The binder, a nanobody, covers a largely hydrophobic surface of the addiction module toxin RelE from an unclassified Acidobacteriota, formed by the target's N-terminal strand and a neighboring turn between two strands.

Target: MIIITEERLIEYTKQHPDAASSLLRWGALVRAAKWRNVADTRRTFSHADPVGQCTIFNIKGNDYRLITGIDYGLQTVSLKHFLTHSEYNRGGWKKNC

Starting nanobody: QVQLQESGGGLVEAGGSLRLSCLGSGLTVTFVRMGWFRQAPGKEREFVASIALSGGTTNYADSVKGRFTISRDNAKNTVYLQMSSLKPEDTAVYYCAGVSRRSGLVWGQGTQVTVSS

Structure prediction before any mutation:
């Protein structure tokens, strides 16, 4: 899968240094993957959560949520938001899904 | 500043054929992947086909498999969509999309395809 963008992923690691190793591990698995559908995504990340047009990943256990858009046809994963658990529970991110 | 330009849309009878072109202009770097999407009135944009510009791996929506063929000419910086056995359900605005490592997802302005019965 192609991450849109790698620069945005690196910026997230700077914003939350405690999540950096988990984000980079997530990025490595995504780059190696060729997902055709959400079932394939869940084989790589069993807790991946499809919500509307978004797919949510857990980063560093339950501490963070990575909000993405996946285009299986283009093989792209677009980074939309990187949220703490409390920011995620506020639900503001759903408007863009 | 247009980076992708679609052409070849128009009116065609059901069962007919049409060839769409997508030209990348103002770019010296080839996209890593290009594709076609379409949007009918009142519907969400849907994936049609894509091609990797290195290795040529293709992907198709189930609704167009066996009827549409995506191809590339890297020397001309152009991607084509050959559409055959066209149906009224194929009526939409067709958008070219490109995946750039730097710019992310780049869209063209679209070309209208109308299939009459």
């Amino acid at each position: 899968m192609i991450i849109i963008t790698e620069e945005r992923l690196i910026e997230y690691t700077k914003q939350h240094p405690d999540a950096a190793s988990s984000l980079l591990r997530w990025g490595a698995l995504v780059r190696a993957a060729k997902w055709r559908n959400v079932a394939d995504t869940r084989r790589t990340f069993s807790h991946a959560d499809p919500v509307g047009q978004c797919t949510i990943f857990n980063i560093k256990g339950n501490d963070y949520r990575l909000i993405t858009g996946i285009d299986y046809g283009l093989q792209t994963v677009s980074l939309k938001h990187f949220l703490t658990h409390s920011e995620y529970n506020r639900g503001g991110w759903k408007k863009n899904c | 500043q247009v980076q992708l330009q679609e052409s070849g849309g128009g009116l065609v009878e059901a069962g007919g054929s049409l060839r769409l072109s997508c030209l990348g202009s103002g770019l010296t770097v080839t996209f890593v992947r290009m594709g076609w999407f379409r949007q009918a009135p009142g519907k969400e944009r849907e994936f049609v086909a894509s091609i990797a510009l290195s290795g040529g791996t293709t992907n198709y929506a189930d609704s167009v498999k066996g009827r549409f063929t995506i191809s590339r000419d890297n020397a001309k910086n152009t991607v084509y969509l050959q559409m055959s056995s066209l149906k009224p359900e194929d009526t939409a605005v067709y958008y070219c999309a490109g995946v750039s490592r730097r710019s992310g997802l780049v869209w063209g302005q679209g070309t209208q395809v109308t299939v009459s019965s």

Numbering is sequential along each chain and follows no antibody scheme. All structures are models, and all binding effects are predicted from them, not measured.

Initially, binder Arg33, Phe37, Val99 and Leu105 surround target Leu74. Binder Phe47 rests against target Gly73, whose backbone forms hydrogen bonds with binder Ser50 and Asn59. Each candidate is built from and compared with the parent, the best design so far.

## Candidate 1

Gly35Val and Gly104Asp (CDR3) replace glycines that graze target Leu74 and Ile4, respectively. Predicted affinity decreases. The nanobody docks differently, with Val35 making no persistent contact and Asp104 brushing target Lys80. Either side chain may crowd the original fit.

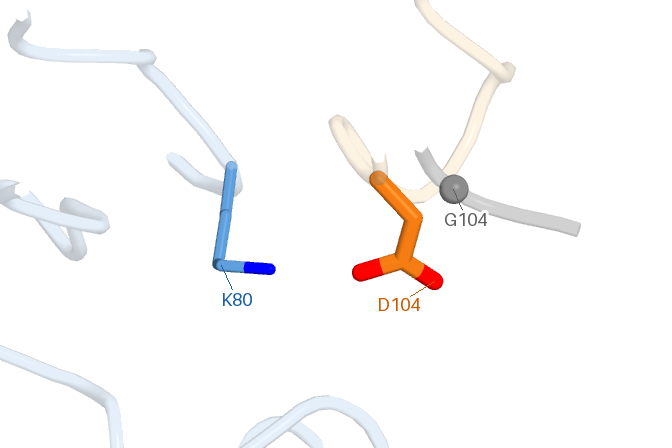
Gly104Asp near target Lys80, with the old binder overlaid on the new pose (old side chain gray, new orange, target blue). In every panel, a dashed line is a polar contact in that particular model; some don't hold up in repeat predictions, and the text doesn't count them.

## Candidate 2

Gly104Ser alone changes the glycine beside target Ile4. The candidate underperforms in silico. Serine makes the same faint contact, so the cost may lie in losing glycine's backbone freedom.

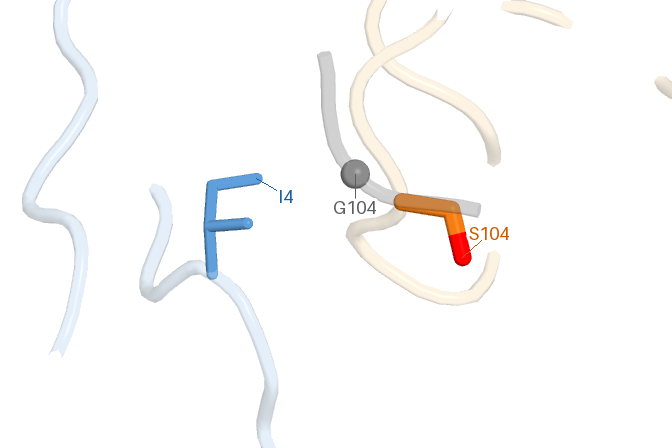
Gly104Ser with target Ile4.

## Candidate 3

Ala97Glu and Arg102Tyr alter CDR3 residues that lightly touch target Leu74 and Thr5, respectively. The predicted effect is strongly negative, and no reliable pose emerges. Burying a carboxylate beside leucine could be costly, although the tyrosine may also contribute.

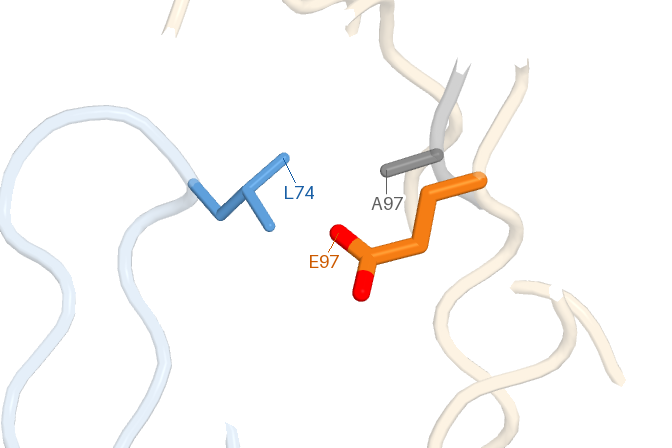
Ala97Glu with target Leu74.

## Candidate 4

Arg33His replaces the CDR1 arginine lying against target Leu74, while Gly104Tyr adds a ring near target Ile4. The pair is predicted to destabilize the complex severely. Docking becomes uncertain, perhaps because histidine lacks arginine's reach or tyrosine lacks room.

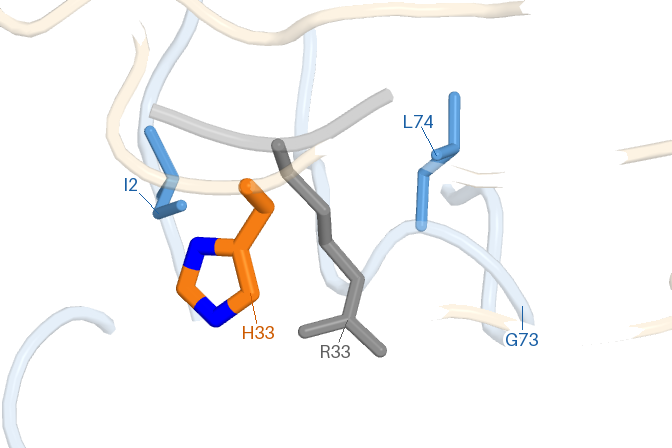
Arg33His with target Ile2, Gly73 and Leu74.

## Candidate 5

Arg33Tyr and Gly104Pro revisit the same neighbors of target Leu74 and Ile4. Predicted affinity decreases sharply, with no dependable binding mode. A rigid ring may be a poor substitute for arginine's flexible chain, and proline may restrict the loop.

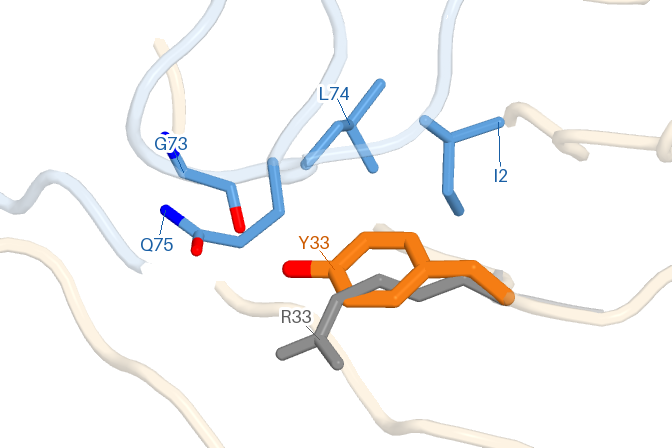
Arg33Tyr overlaid on the parent's pose, with target Ile2, Gly73, Leu74 and Gln75.

## Candidate 6

Arg33Ser, made alone, shortens the side chain covering target Leu74. It is predicted to weaken binding greatly, and the nanobody cannot be placed with confidence. The arginine thus matters in its own right, probably because its long aliphatic stem shields the leucine.

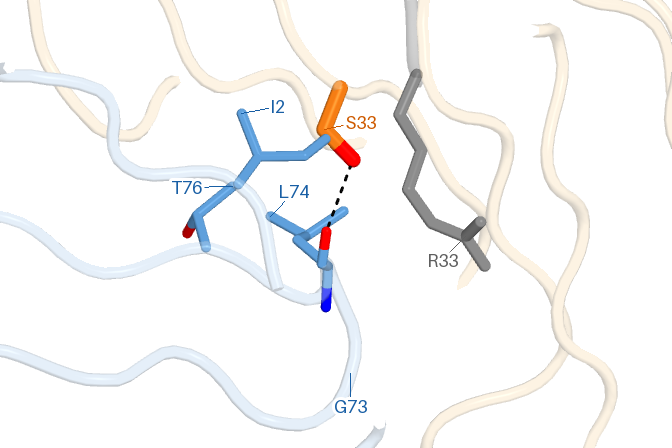
Arg33Ser with target Ile2, Gly73, Leu74 and Thr76.

## Candidate 7

Asn59Leu, in CDR2, replaces a residue hydrogen-bonded to the backbone of target Gly73. The candidate outperforms the parent in silico and takes its place. Leu59 lies against target Arg36 and Gln75. Both have nonpolar stems beneath their polar tips, and covering these likely repays the lost hydrogen bond.

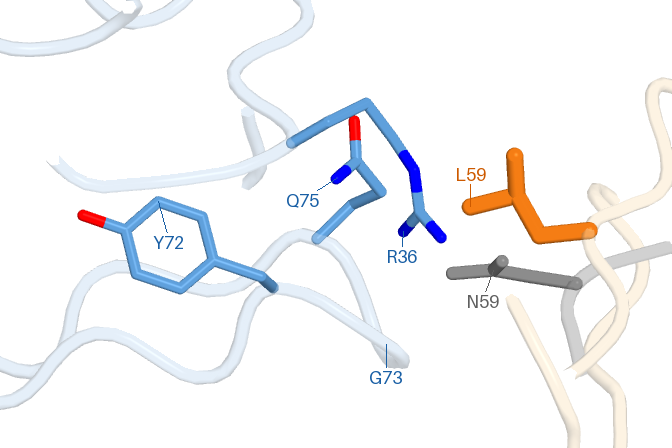
Asn59Leu with target Arg36, Tyr72, Gly73 and Gln75.

## Candidate 8

Arg33Trp changes a residue that now contacts target Gln75 as well as Leu74, and Arg101Ser removes a CDR3 arginine grazing target Thr5. The predicted effect is markedly negative. No credible pose remains, suggesting that bulk cannot replace Arg33, though the edits are not separated.

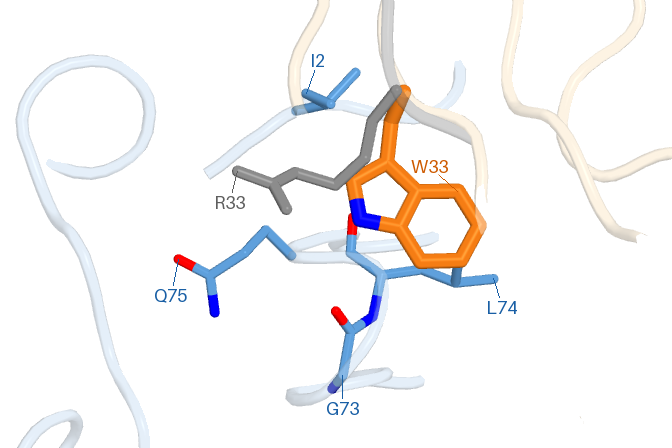
Arg33Trp overlaid on the parent's pose, with target Ile2, Gly73, Leu74 and Gln75.

## Candidate 9

Gly35Leu and Arg101Tyr change residues in slight contact with target Leu74 and Thr5, respectively. The candidate underperforms badly in silico, and its placement is unresolved. As with valine earlier, binder position 35 may lack room, but neither edit there is made alone.

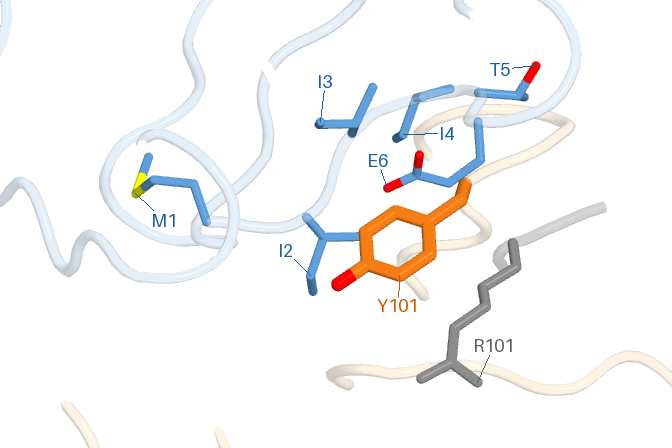
Arg101Tyr overlaid on the parent's pose, with target Met1 through Glu6.

## Candidate 10

Val32Tyr enlarges a CDR1 residue resting on target Ile2. The edit is predicted to destabilize the complex. Tyrosine still meets Ile2 and gains no other partner, so the contacts leave the loss unexplained.

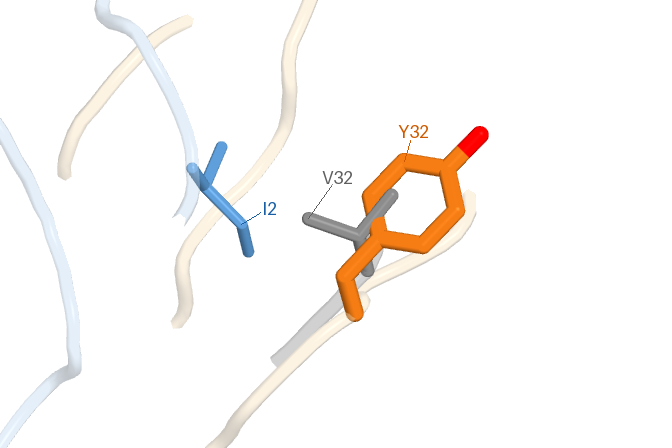
Val32Tyr with target Ile2.

## Candidate 11

Arg33Lys changes the residue against target Leu74 and Gln75, and Leu59Val shortens the one against target Arg36 and Gln75. Predicted affinity decreases. Lys33 keeps the Leu74 contact and hydrogen-bonds to that residue's backbone, but Val59 only skims target Gly73. Neither reaches Gln75, and binder Val32 loses target Ile2. Lysine seems to mimic arginine in part, while valine is probably too short.

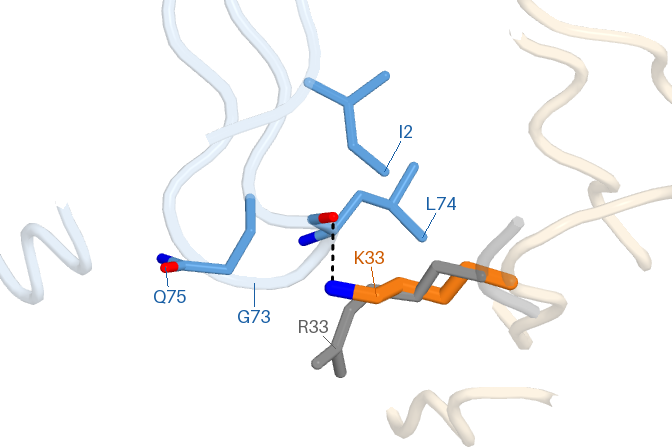
Arg33Lys with target Ile2, Gly73, Leu74 and Gln75.

## Candidate 12

Ala52Pro in CDR2 and Ser100Asn in CDR3 replace residues with no lasting target contact. The predicted effect is positive, and both edits enter the parent. Pro52 stays clear of the target, and Asn100 just reaches target Ile4. These contacts explain little, though either edit might favor a suitable loop shape.

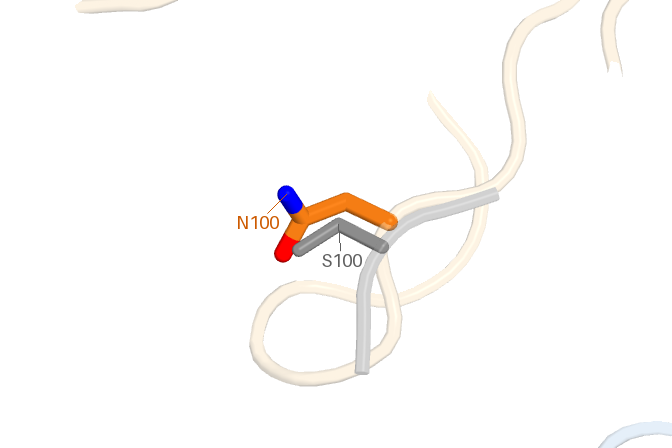
Ser100Asn, with no target residue close enough to be drawn.

## Candidate 13

Arg33Glu reverses the charge beside target Leu74 and Gln75, and Arg101Val replaces a residue now brushing target Ile2, Ile3 and Thr5. Together they are predicted to weaken binding drastically, leaving no trustworthy pose. Glutamate is shorter than arginine and cannot donate a hydrogen bond to backbone as lysine does, which may account for part of the loss.

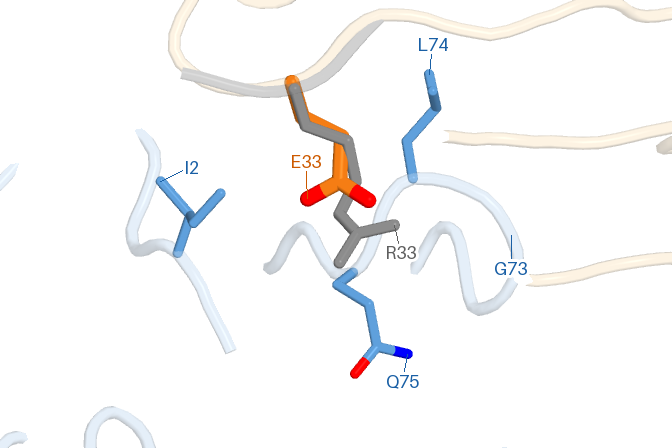
Arg33Glu overlaid on the parent's pose, with target Ile2, Gly73, Leu74 and Gln75.

## Candidate 14

Ser103Leu changes a CDR3 residue without a stable target contact, and Leu105Ile changes one lying against target Leu74. Predicted affinity increases, and both edits are carried forward. Leu103 remains off the interface, whereas Ile105 meets target Thr76 as well as Leu74. Isoleucine's branching may fit this surface better, although its contribution is not isolated.

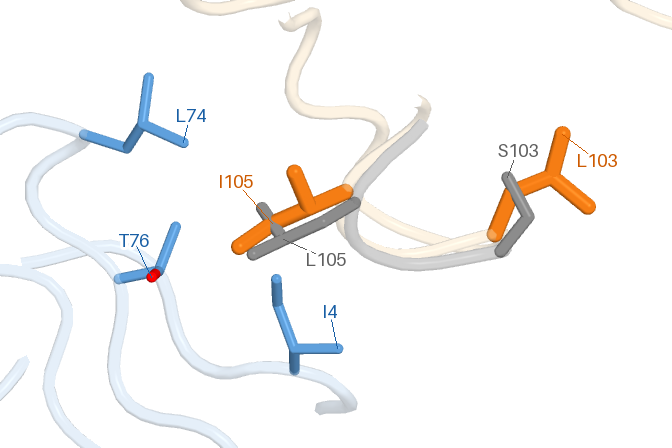
Leu105Ile and Ser103Leu with target Ile4, Leu74 and Thr76.

## Candidate 15

Leu59Asp puts an acid in place of the leucine against target Arg36 and Gln75, and Gly104His enlarges the glycine near target Ile4. The candidate underperforms by a wide margin in silico, without a convincing pose. Any attraction to Arg36 apparently fails to offset the lost nonpolar contact, the lost glycine, or both.

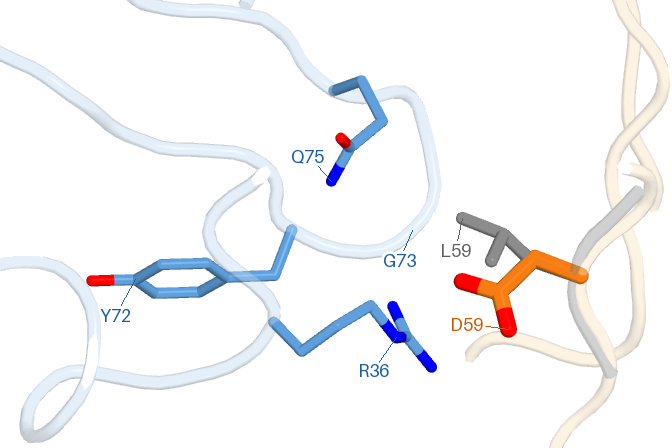
Leu59Asp overlaid on the parent's pose, with target Arg36, Tyr72, Gly73 and Gln75.

## Candidate 16

Ser50Asp replaces the serine hydrogen-bonded to the backbone of target Gly73, and Leu59Arg changes the neighbor of target Arg36 and Gln75. The pair is predicted to destabilize the complex greatly, and docking is again uncertain. Aspartate lacks serine's hydroxyl donor, and Arg59 could repel target Arg36.

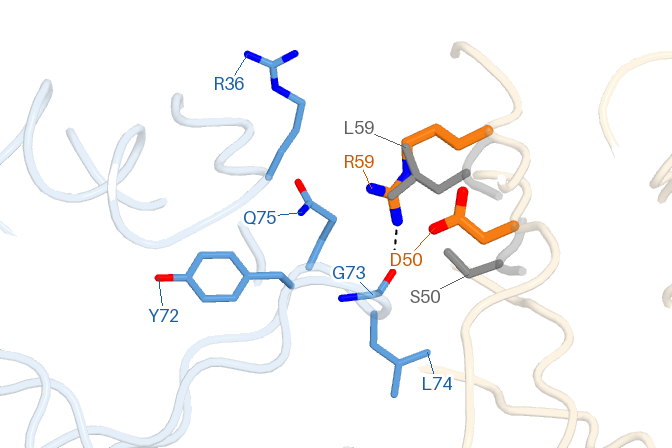
Leu59Arg and Ser50Asp with target Arg36 and Tyr72 through Gln75.

## Candidate 17

Ala97Val enlarges a residue now nestled against target Leu74, and Val99Leu lengthens one touching target Ile2, Leu74 and Thr76. Predicted affinity decreases steeply. Val97 keeps its contact, but Leu99 trades Leu74 for target Ile4. Binder Val32 also loses target Ile2, and binder Arg33 loses target Gln75. The added bulk probably pushes a close-fitting interface apart.

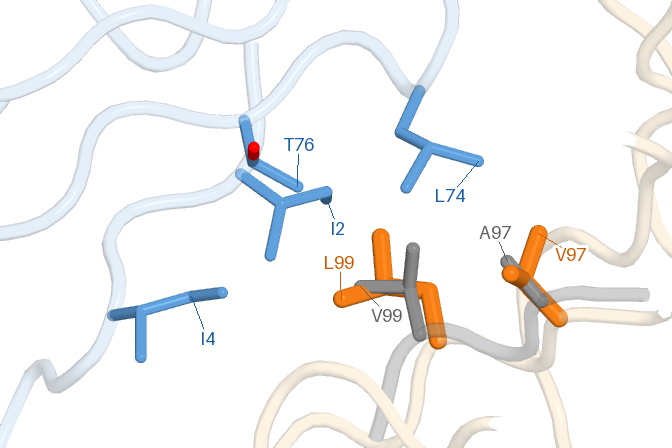
Val99Leu and Ala97Val with target Ile2, Ile4, Leu74 and Thr76.

## Candidate 18

Arg33Ser is made alone again, in a parent whose arginine contacts target Leu74 and Gln75. The predicted effect is strongly negative. Serine only grazes target Ile2 and Leu74, so the edits accepted since its first test do not appear to compensate for the missing long side chain.

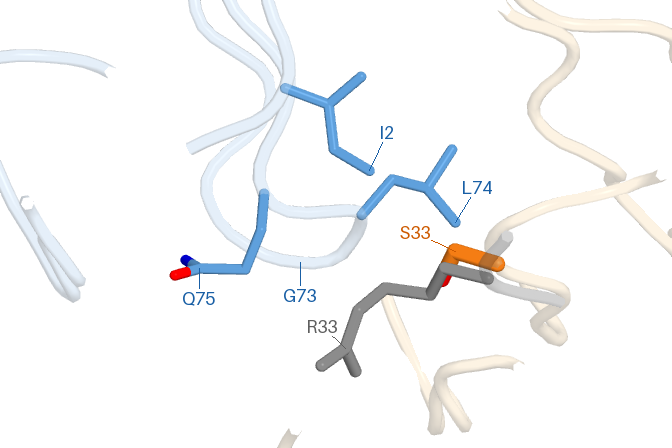
Arg33Ser with target Ile2, Gly73, Leu74 and Gln75.

## The resulting design

Candidate 14 is the best overall, carrying Ala52Pro, Asn59Leu, Ser100Asn, Ser103Leu and Leu105Ile. It far outperforms the starting nanobody in silico, and its interface is modelled with confidence.

Final nanobody: QVQLQESGGGLVEAGGSLRLSCLGSGLTVTFVRMGWFRQAPGKEREFVASIPLSGGTTLYADSVKGRFTISRDNAKNTVYLQMSSLKPEDTAVYYCAGVNRRLGIVWGQGTQVTVSS

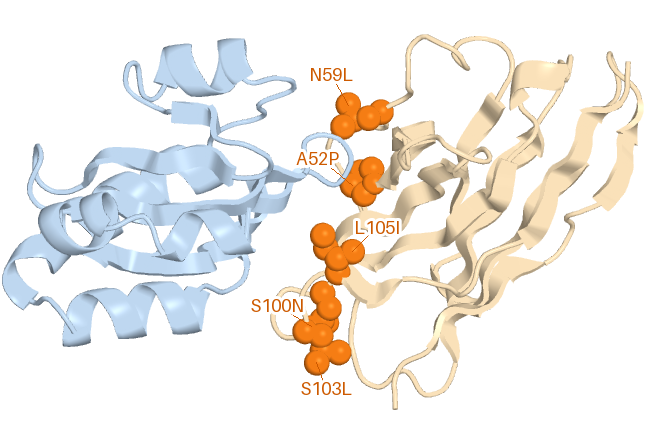
The final complex, with the target pale blue, the binder pale orange and side chains that differ from the start as orange spheres.

## What the target wants

The predictions favor a snug, mostly nonpolar enclosure of target Leu74, built from binder Arg33, Phe37, Ala97, Val99 and Ile105. Arginine is the preferred residue at 33, where serine alone is very costly and no candidate with another replacement matches its parent. Compact side chains suit the N-terminal strand, with binder Val32 and Val99 against target Ile2, while Val99 and Ile105 cover target Thr76.

At the target's turn, the favored design keeps binder Phe47 against Gly73 and the small polar Ser50 hydrogen-bonded to its backbone. Leucine at binder position 59, long enough to reach target Arg36 and Gln75, is the only gain traced to a single edit.

The predictions favor keeping binder Gly104, where even serine is unfavorable, and avoiding tyrosine at 32. On the weaker evidence of paired edits, they also argue against extra bulk at binder positions 35, 97 and 99, and against charged side chains at 50, 59 and 97.